# Mutating a minibinder against the methyltransferase RsmD

The surface this binder covered ran along the exposed edge of a β-sheet, between two helices. One helix offered a phenylalanine, a lysine and an arginine, the other an aspartate, and the strand between them had both greasy side chains and backbone available for hydrogen bonding. The target was RsmD, a 16S rRNA (guanine(966)-N(2))-methyltransferase from Candidatus Schekmanbacteria.

Target sequence: MRIIGGIKGSQRIKSSKSRSLRPTMDRVRETVFNILGNRVSNASFLDLFAGTGSVGIEALSRGAREVVFVEKEFRTAKILRENLERLGLEKEGIILKMDFSKAIEAINRDGKQFDIIYIDPPYASGLCGESLKLLADFDIINQDGLILAEHFFKDKLHEMFGGLKLARIKKIGDTSISIFKKEMN

Starting 90-residue minibinder: MKKLKMKSSDGDDVEIYLEKDEDGENEVVIELNGYEAGKINAKKKKPAAIVPPEFKPSTVSKLSKKKFSSLEEVKEFLKEEGIELTLEED

In silico complex, binder last:
Amino acid sequence: MRIIGGIKGSQRIKSSKSRSLRPTMDRVRETVFNILGNRVSNASFLDLFAGTGSVGIEALSRGAREVVFVEKEFRTAKILRENLERLGLEKEGIILKMDFSKAIEAINRDGKQFDIIYIDPPYASGLCGESLKLLADFDIINQDGLILAEHFFKDKLHEMFGGLKLARIKKIGDTSISIFKKEMN
Amino acid sequence: MKKLKMKSSDGDDVEIYLEKDEDGENEVVIELNGYEAGKINAKKKKPAAIVPPEFKPSTVSKLSKKKFSSLEEVKEFLKEEGIELTLEED
Repeated sequence: MRIIGGIKGSQRIKSSKSRSLRPTMDRVRETVFNILGNRVSNASFLDLFAGTGSVGIEALSRGAREVVFVEKEFRTAKILRENLERLGLEKEGIILKMDFSKAIEAINRDGKQFDIIYIDPPYASGLCGESLKLLADFDIINQDGLILAEHFFKDKLHEMFGGLKLARIKKIGDTSISIFKKEMN
Repeated sequence: MKKLKMKSSDGDDVEIYLEKDEDGENEVVIELNGYEAGKINAKKKKPAAIVPPEFKPSTVSKLSKKKFSSLEEVKEFLKEEGIELTLEED
């Protein structure tokens, strides 16, 4: 697995062999960051199911101001840290070794909000919907921020989660990226 | 050697202690299950830290902005952050 773009482009990332990890393909990441475009530059980025860091590290490589990585598995979190260290990413943020729900709660207690939140849970887990429900209940996305949920294209998500509205779906092979935004009042 | 210890809510053994860097400044070291998960020094850029559920992102940021002269000072700071650890000696 390798970084696609930014100052670390073409460099490799060590990956986990865990069976619960869903593969993030180069095409999916390229499409995600093409959609995000200049929004990544100087952004605060939350990688809610970080794994070994492919998405959050891509964000850092493309100029994100900070990335908070959430990973509940200690072995996977160690690989993620090793990847960040080997790449010399001076803007890397914190690795929260905890479940996604605890991380959302901790971030909310901190009063912190993000410009971009990425959701890529284990395949067929139902955790995209659960994450969106929690994000609707906690105020950790900036008003103009984007929430991107990566899921199997047949696993349709609701179009609304409280004040979060589905703004766009992009299909890449069998993967869909659903993009949510806060409703305007 | 003095260490601050706790068991995290995820069941990890957390140890925190001070080390001197090459310039004689104290660094706060965080270990999870014997693995050096973070080394925090107000003077230097730090590698990414792996932190247990009791920490908030702001807790790490605040640690990185303070100079500590003793482990007792670290313990009191973390207590103010809602994190209770036991001071132990080797």

All structures and binding outcomes here were predicted by a model, not measured. A script chose the mutations, applying each set to the best design so far, called the working design.

## Trial 1: P57F

Binder Pro57, at the start of the first helix, grazed target Ile94, Leu96, Ile107, Asp110 and Lys112. Compared with the working design, P57F was predicted to bind worse. The phenylalanine rested on target Val68 and Lys112, while binder Lys56 lost contact with target Asp110. Proline's rigidity may have mattered more than extra bulk.

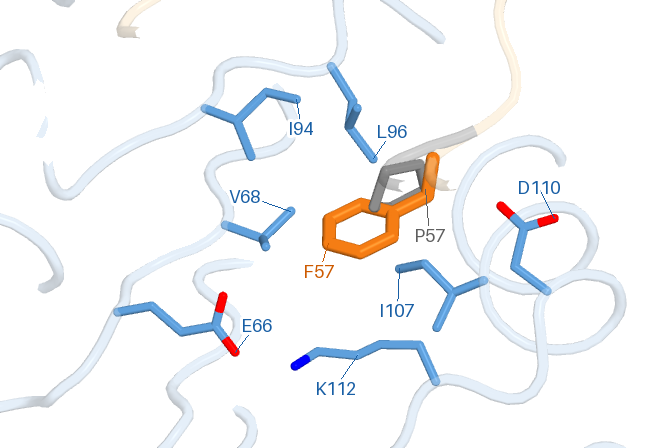
P57F, with the old side chain gray, the new one orange, and target residues including Val68, Asp110 and Lys112 blue. Only one of the repeated predictions is pictured each time, with dashes for its possible hydrogen bonds; the description keeps to bonds found in a majority of the models.

## Trial 2: L32I/Y35I/P53S

Binder strand residues Leu32 and Tyr35 lay against target Phe74, with Tyr35 also touching Lys78 and hydrogen bonding to Arg81. Binder loop residue Pro53 covered target Met98. In the model, these mutations seemed to hurt binding. Both isoleucines still met Phe74, but the tyrosine's hydrogen bond was gone and Ser53 hardly reached Met98. Either loss could have contributed.

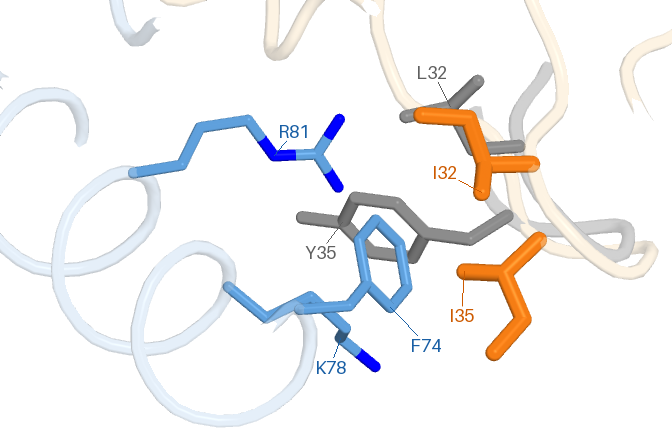
Y35I and L32I beside target Phe74, Lys78 and Arg81.

## Trial 3: P57R

Arginine replaced binder Pro57, which sat loosely by target Asp110 and Lys112. Predicted binding went down. Arg57 formed a salt bridge with Asp110 but brought its positive charge close to Lys112. Repulsion may have played a part, though the cost shared with P57F was probably the missing proline.

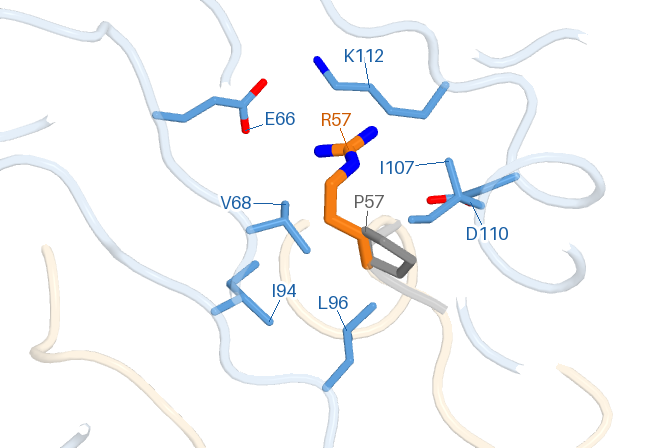
P57R near target Val68, Asp110 and Lys112.

## Trial 4: K46S/P47L/A48G

In the binder loop approaching the target's edge strand, Lys46 and Pro47 skimmed target Glu92. Binder Ala48 touched target Ile95 and hydrogen bonded through its backbone to Arg81. With these mutations, the computed verdict was improvement, and all three were carried forward. Gly48 made a backbone hydrogen bond with target Gly93, while Ser46 and Leu47 made only light contact. Glycine's flexibility may have helped the backbones pair, but no mutation was tested alone.

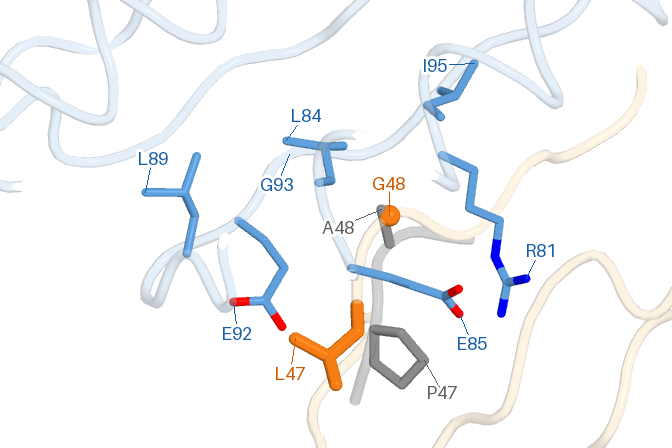
A48G and P47L near target Arg81, Leu89, Gly93 and Ile95.

## Trial 5: G38R/P52K/P53I

Binder Gly38 lay at the fringe of target Arg81, Pro52 brushed target Lys97 and Met98, and Pro53 leaned on Met98. The variant's predicted binding was judged far worse. The model could not place it reliably, leaving no contacts to interpret. Removing two prolines may have loosened the loop, and the new positive charges may have repelled Arg81 and Lys97.

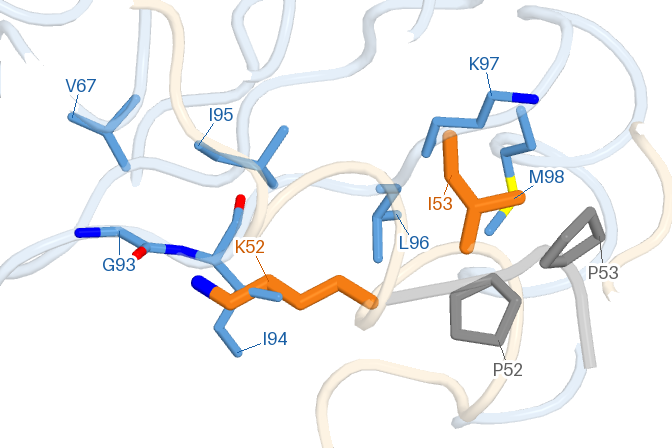
P53I and P52K, laid onto the earlier pose, near target Leu96, Lys97 and Met98.

## Trial 6: L32D/S46Y/P57N

Binder Leu32 sat on target Phe74, while Ser46 and Pro57 lightly touched the target around Ile94. This set appeared to hurt modelled binding badly, and no dependable complex emerged. A charge against an aromatic ring and the loss of Pro57 were both plausible causes.

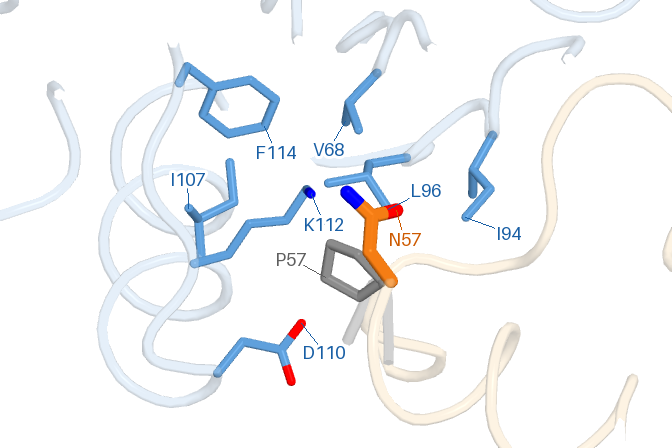
P57N, superimposed on the earlier pose, near target Ile94, Asp110 and Lys112.

## Trial 7: D10Y/G38N/V51Q

Binder Asp10 formed a salt bridge with target Lys97, and Gly38 bordered target Arg81. Binder Val51 paired its backbone with the target's edge strand, beside Leu96. Predicted binding fell sharply, and the binder's position became uncertain. Giving up the salt bridge while putting a polar group on a greasy patch may have been responsible.

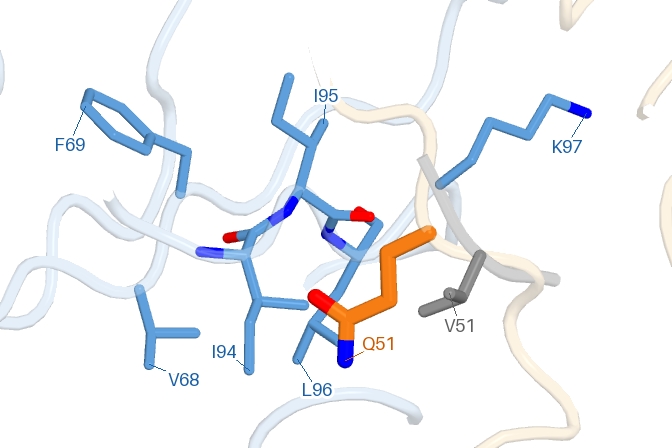
V51Q, laid onto the earlier pose, beside target Ile94, Ile95, Leu96 and Lys97.

## Trial 8: N33L

Binder loop residue Asn33 rested against target Phe74. With leucine there, the prediction was better binding, and the mutation was kept. Leu33 met the same ring, which binder Ile50 now reached too. The gain may have come from removing asparagine as much as from adding leucine; the contacts did not settle it.

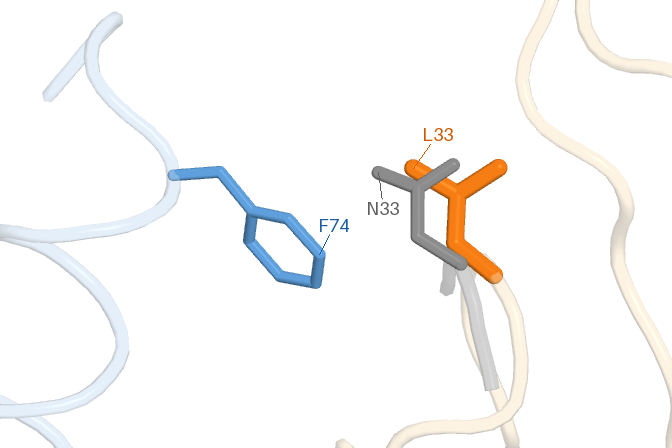
N33L beside target Phe74.

## Trial 9: Y35H/S46Q/F55Y

Binder Tyr35 spanned target Phe74, Lys78 and Arg81. Binder Ser46 by now hydrogen bonded to target Glu92 and Gly93, and Phe55 just reached target Leu96. Against the working design, computed binding was far worse, with no trustworthy placement. Histidine may have covered the helix less well, and glutamine may have been too long to keep serine's bonds.

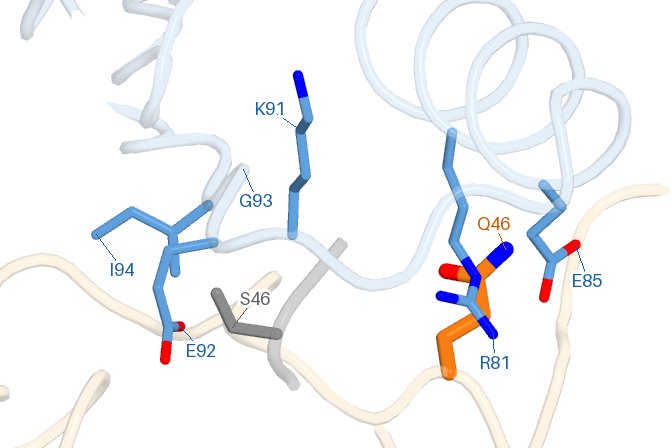
S46Q, overlaid on the earlier pose, near target Lys91, Glu92 and Gly93.

## Trial 10: K45R/G48D/A49L

Binder Lys45 lay along target Lys91 and Glu92. The backbone of binder Gly48 bonded to target Arg81 and Gly93, and that of Ala49 to target Ile95. The mutations seemed to damage predicted binding severely, and the model found no convincing arrangement. Larger side chains may have crowded a stretch where the backbones had to meet closely.

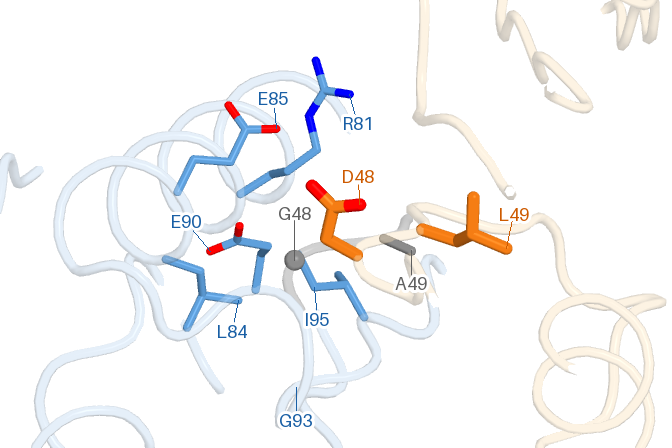
G48D and A49L near target Arg81, Glu90, Gly93 and Ile95.

## Trial 11: A37D/G38E/V51M

On the binder's fourth strand, Ala37 made a backbone hydrogen bond to target Arg81, with Gly38 alongside. Binder Val51 paired with target Ile95. Expected binding dropped steeply, and no reliable contacts could be read. Acidic residues might look like good partners for Arg81, but their bulk may have blocked its approach to the backbone. Methionine could also have disturbed the strand pairing.

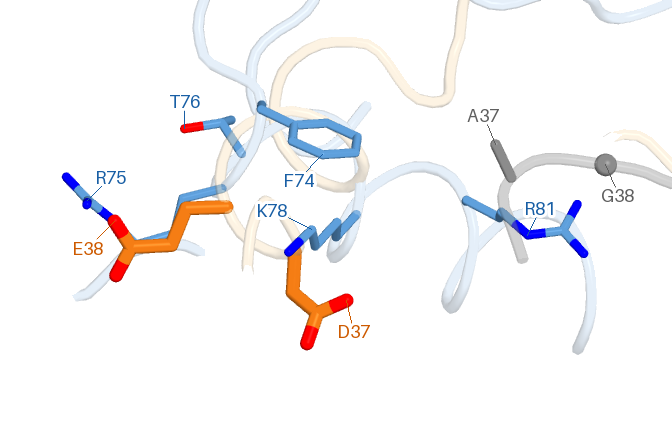
A37D and G38E, laid onto the earlier pose, near target Phe74, Lys78 and Arg81.

## Trial 12: N41S/K56L/S58N

Binder Asn41 had no lasting contact with the target. Around the start of the binder's first helix, Lys56 touched target Asp110 and Ser58 hydrogen bonded to it. The modelled verdict was improvement, and all three mutations joined the working design.

Leu56 now also reached target Ala106. Asn58 added a hydrogen bond to the backbone of Asp110 and nestled against target Lys112. Ser41 still made no steady contact, so the fuller fit around Asp110 was the likelier explanation, though it was not isolated.

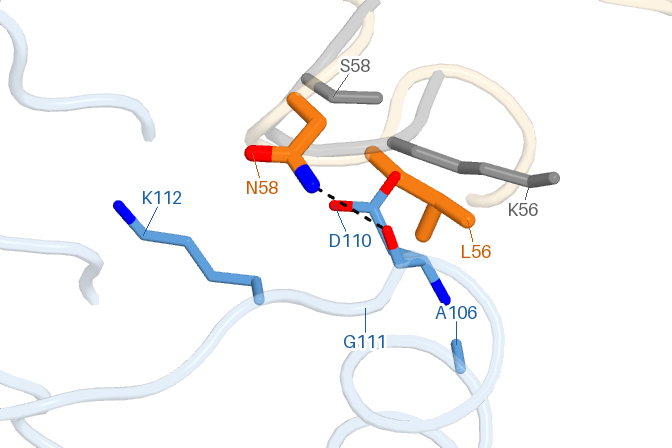
S58N and K56L beside target Ala106, Asp110, Gly111 and Lys112.

## Trial 13: L33S

Serine replaced binder Leu33, which lay on target Phe74. Predicted binding was judged about equivalent, and leucine stayed. Ser33 let go of the target, and binder Val51 and Pro53 lost their packing against target Leu96 and Met98. The contacts did not explain this tolerance, but it suggested that a greasy residue 33 was optional.

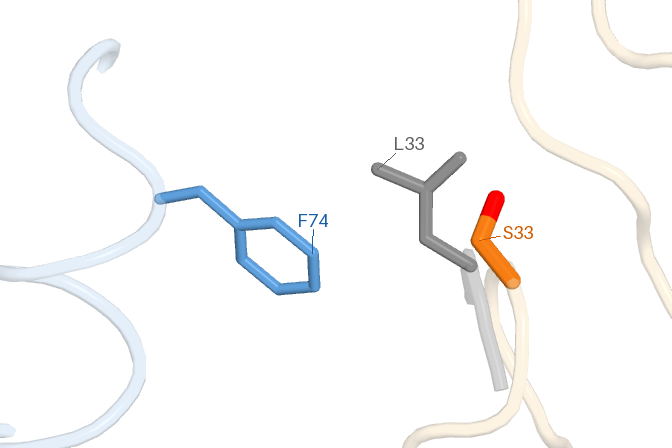
L33S beside target Phe74.

## Trial 14: L32N/Y35E/G48S

Binder Leu32 and Tyr35 shared target Phe74, with Tyr35 extending to Lys78 and Arg81. Binder Gly48 bonded to target Arg81 and Gly93. In the prediction, these mutations hurt binding greatly. Glu35 gained a salt bridge with Lys78 and Ser48 a backbone bond with target Glu90, but neither kept its contact with Arg81. That loss, along with more polar surroundings for Phe74, probably outweighed the new bonds.

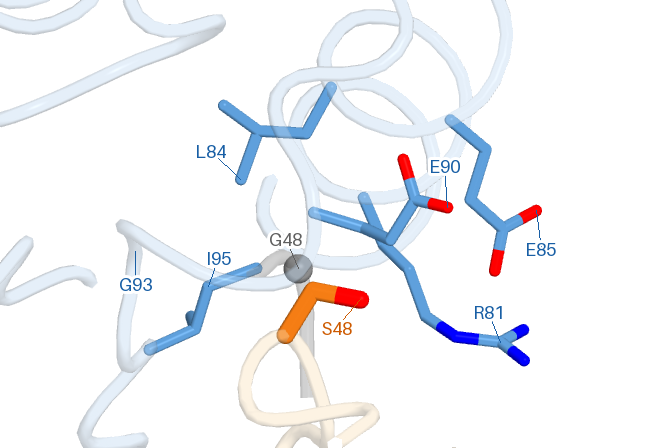
G48S near target Arg81, Glu90 and Gly93.

## Trial 15: Y35D/L47Y/S64A

Binder Tyr35 covered target Phe74, Lys78 and Arg81. Binder Leu47 had settled against target Leu84 and Leu89, and Ser64, in the binder's first helix, hydrogen bonded to target Glu92. Computed binding went far down, and the binder shifted. Asp35 scarcely met the target, Tyr47 moved to target Ile94, and Ala64 made no stable contact. Binder Asp10 also lost target Lys97, while Leu32 and Leu33 left Phe74. Disturbing several anchors together likely caused the slip.

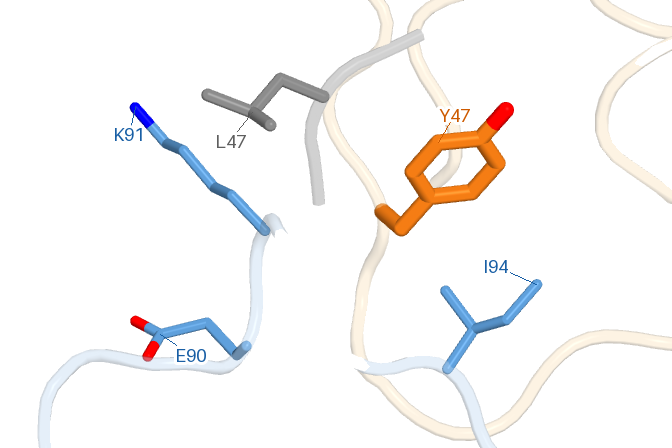
L47Y, with the old binder laid onto the new pose, near target Glu90, Lys91 and Ile94.

## The final design

The best design came from trial 12 and carried N33L/N41S/K46S/P47L/A48G/K56L/S58N. It was predicted to bind far better than the starting design, with a confidently modelled interface.

Final sequence: MKKLKMKSSDGDDVEIYLEKDEDGENEVVIELLGYEAGKISAKKKSLGAIVPPEFLPNTVSKLSKKKFSSLEEVKEFLKEEGIELTLEED

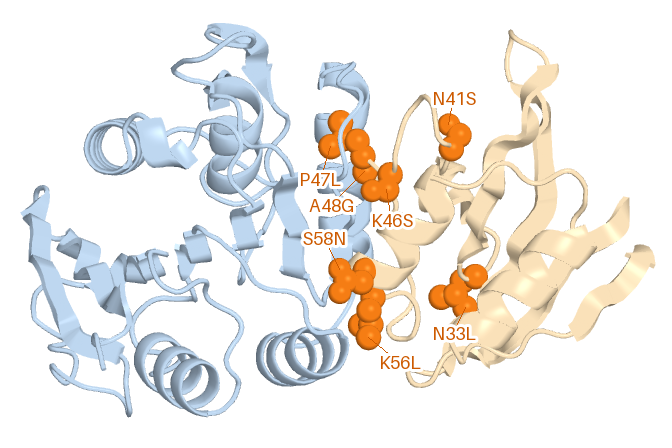
The final complex, with the target pale blue, the binder pale orange and the side chains that differ from the start as orange spheres.

## What this target wants from a binder

The predictions favored a loop that paired its backbone with target Lys91, Gly93 and Ile95. That loop fared best with small binder residues at Ser46, Gly48 and Ala49, and aliphatic ones at Leu47, Ile50 and Val51.

On one flank, they favored hydrophobic Leu32 and aromatic Tyr35 over target Phe74, with small Ala37 and Gly38 near target Arg81. Binder position 33 accepted leucine or serine. On the other flank, they favored greasy Leu56, rigid Pro57 and hydrogen-bonding Asn58 around target Asp110. Acidic binder residues Asp10 and Asp12 paired with target Lys97.

The most direct predicted warning was against replacing Pro57. Grouped mutations also argued, less specifically, against polar residues at binder position 32, replacing Tyr35 or Pro53, and enlarging positions 38, 48 or 51. A new salt bridge alone was no assurance of better predicted binding.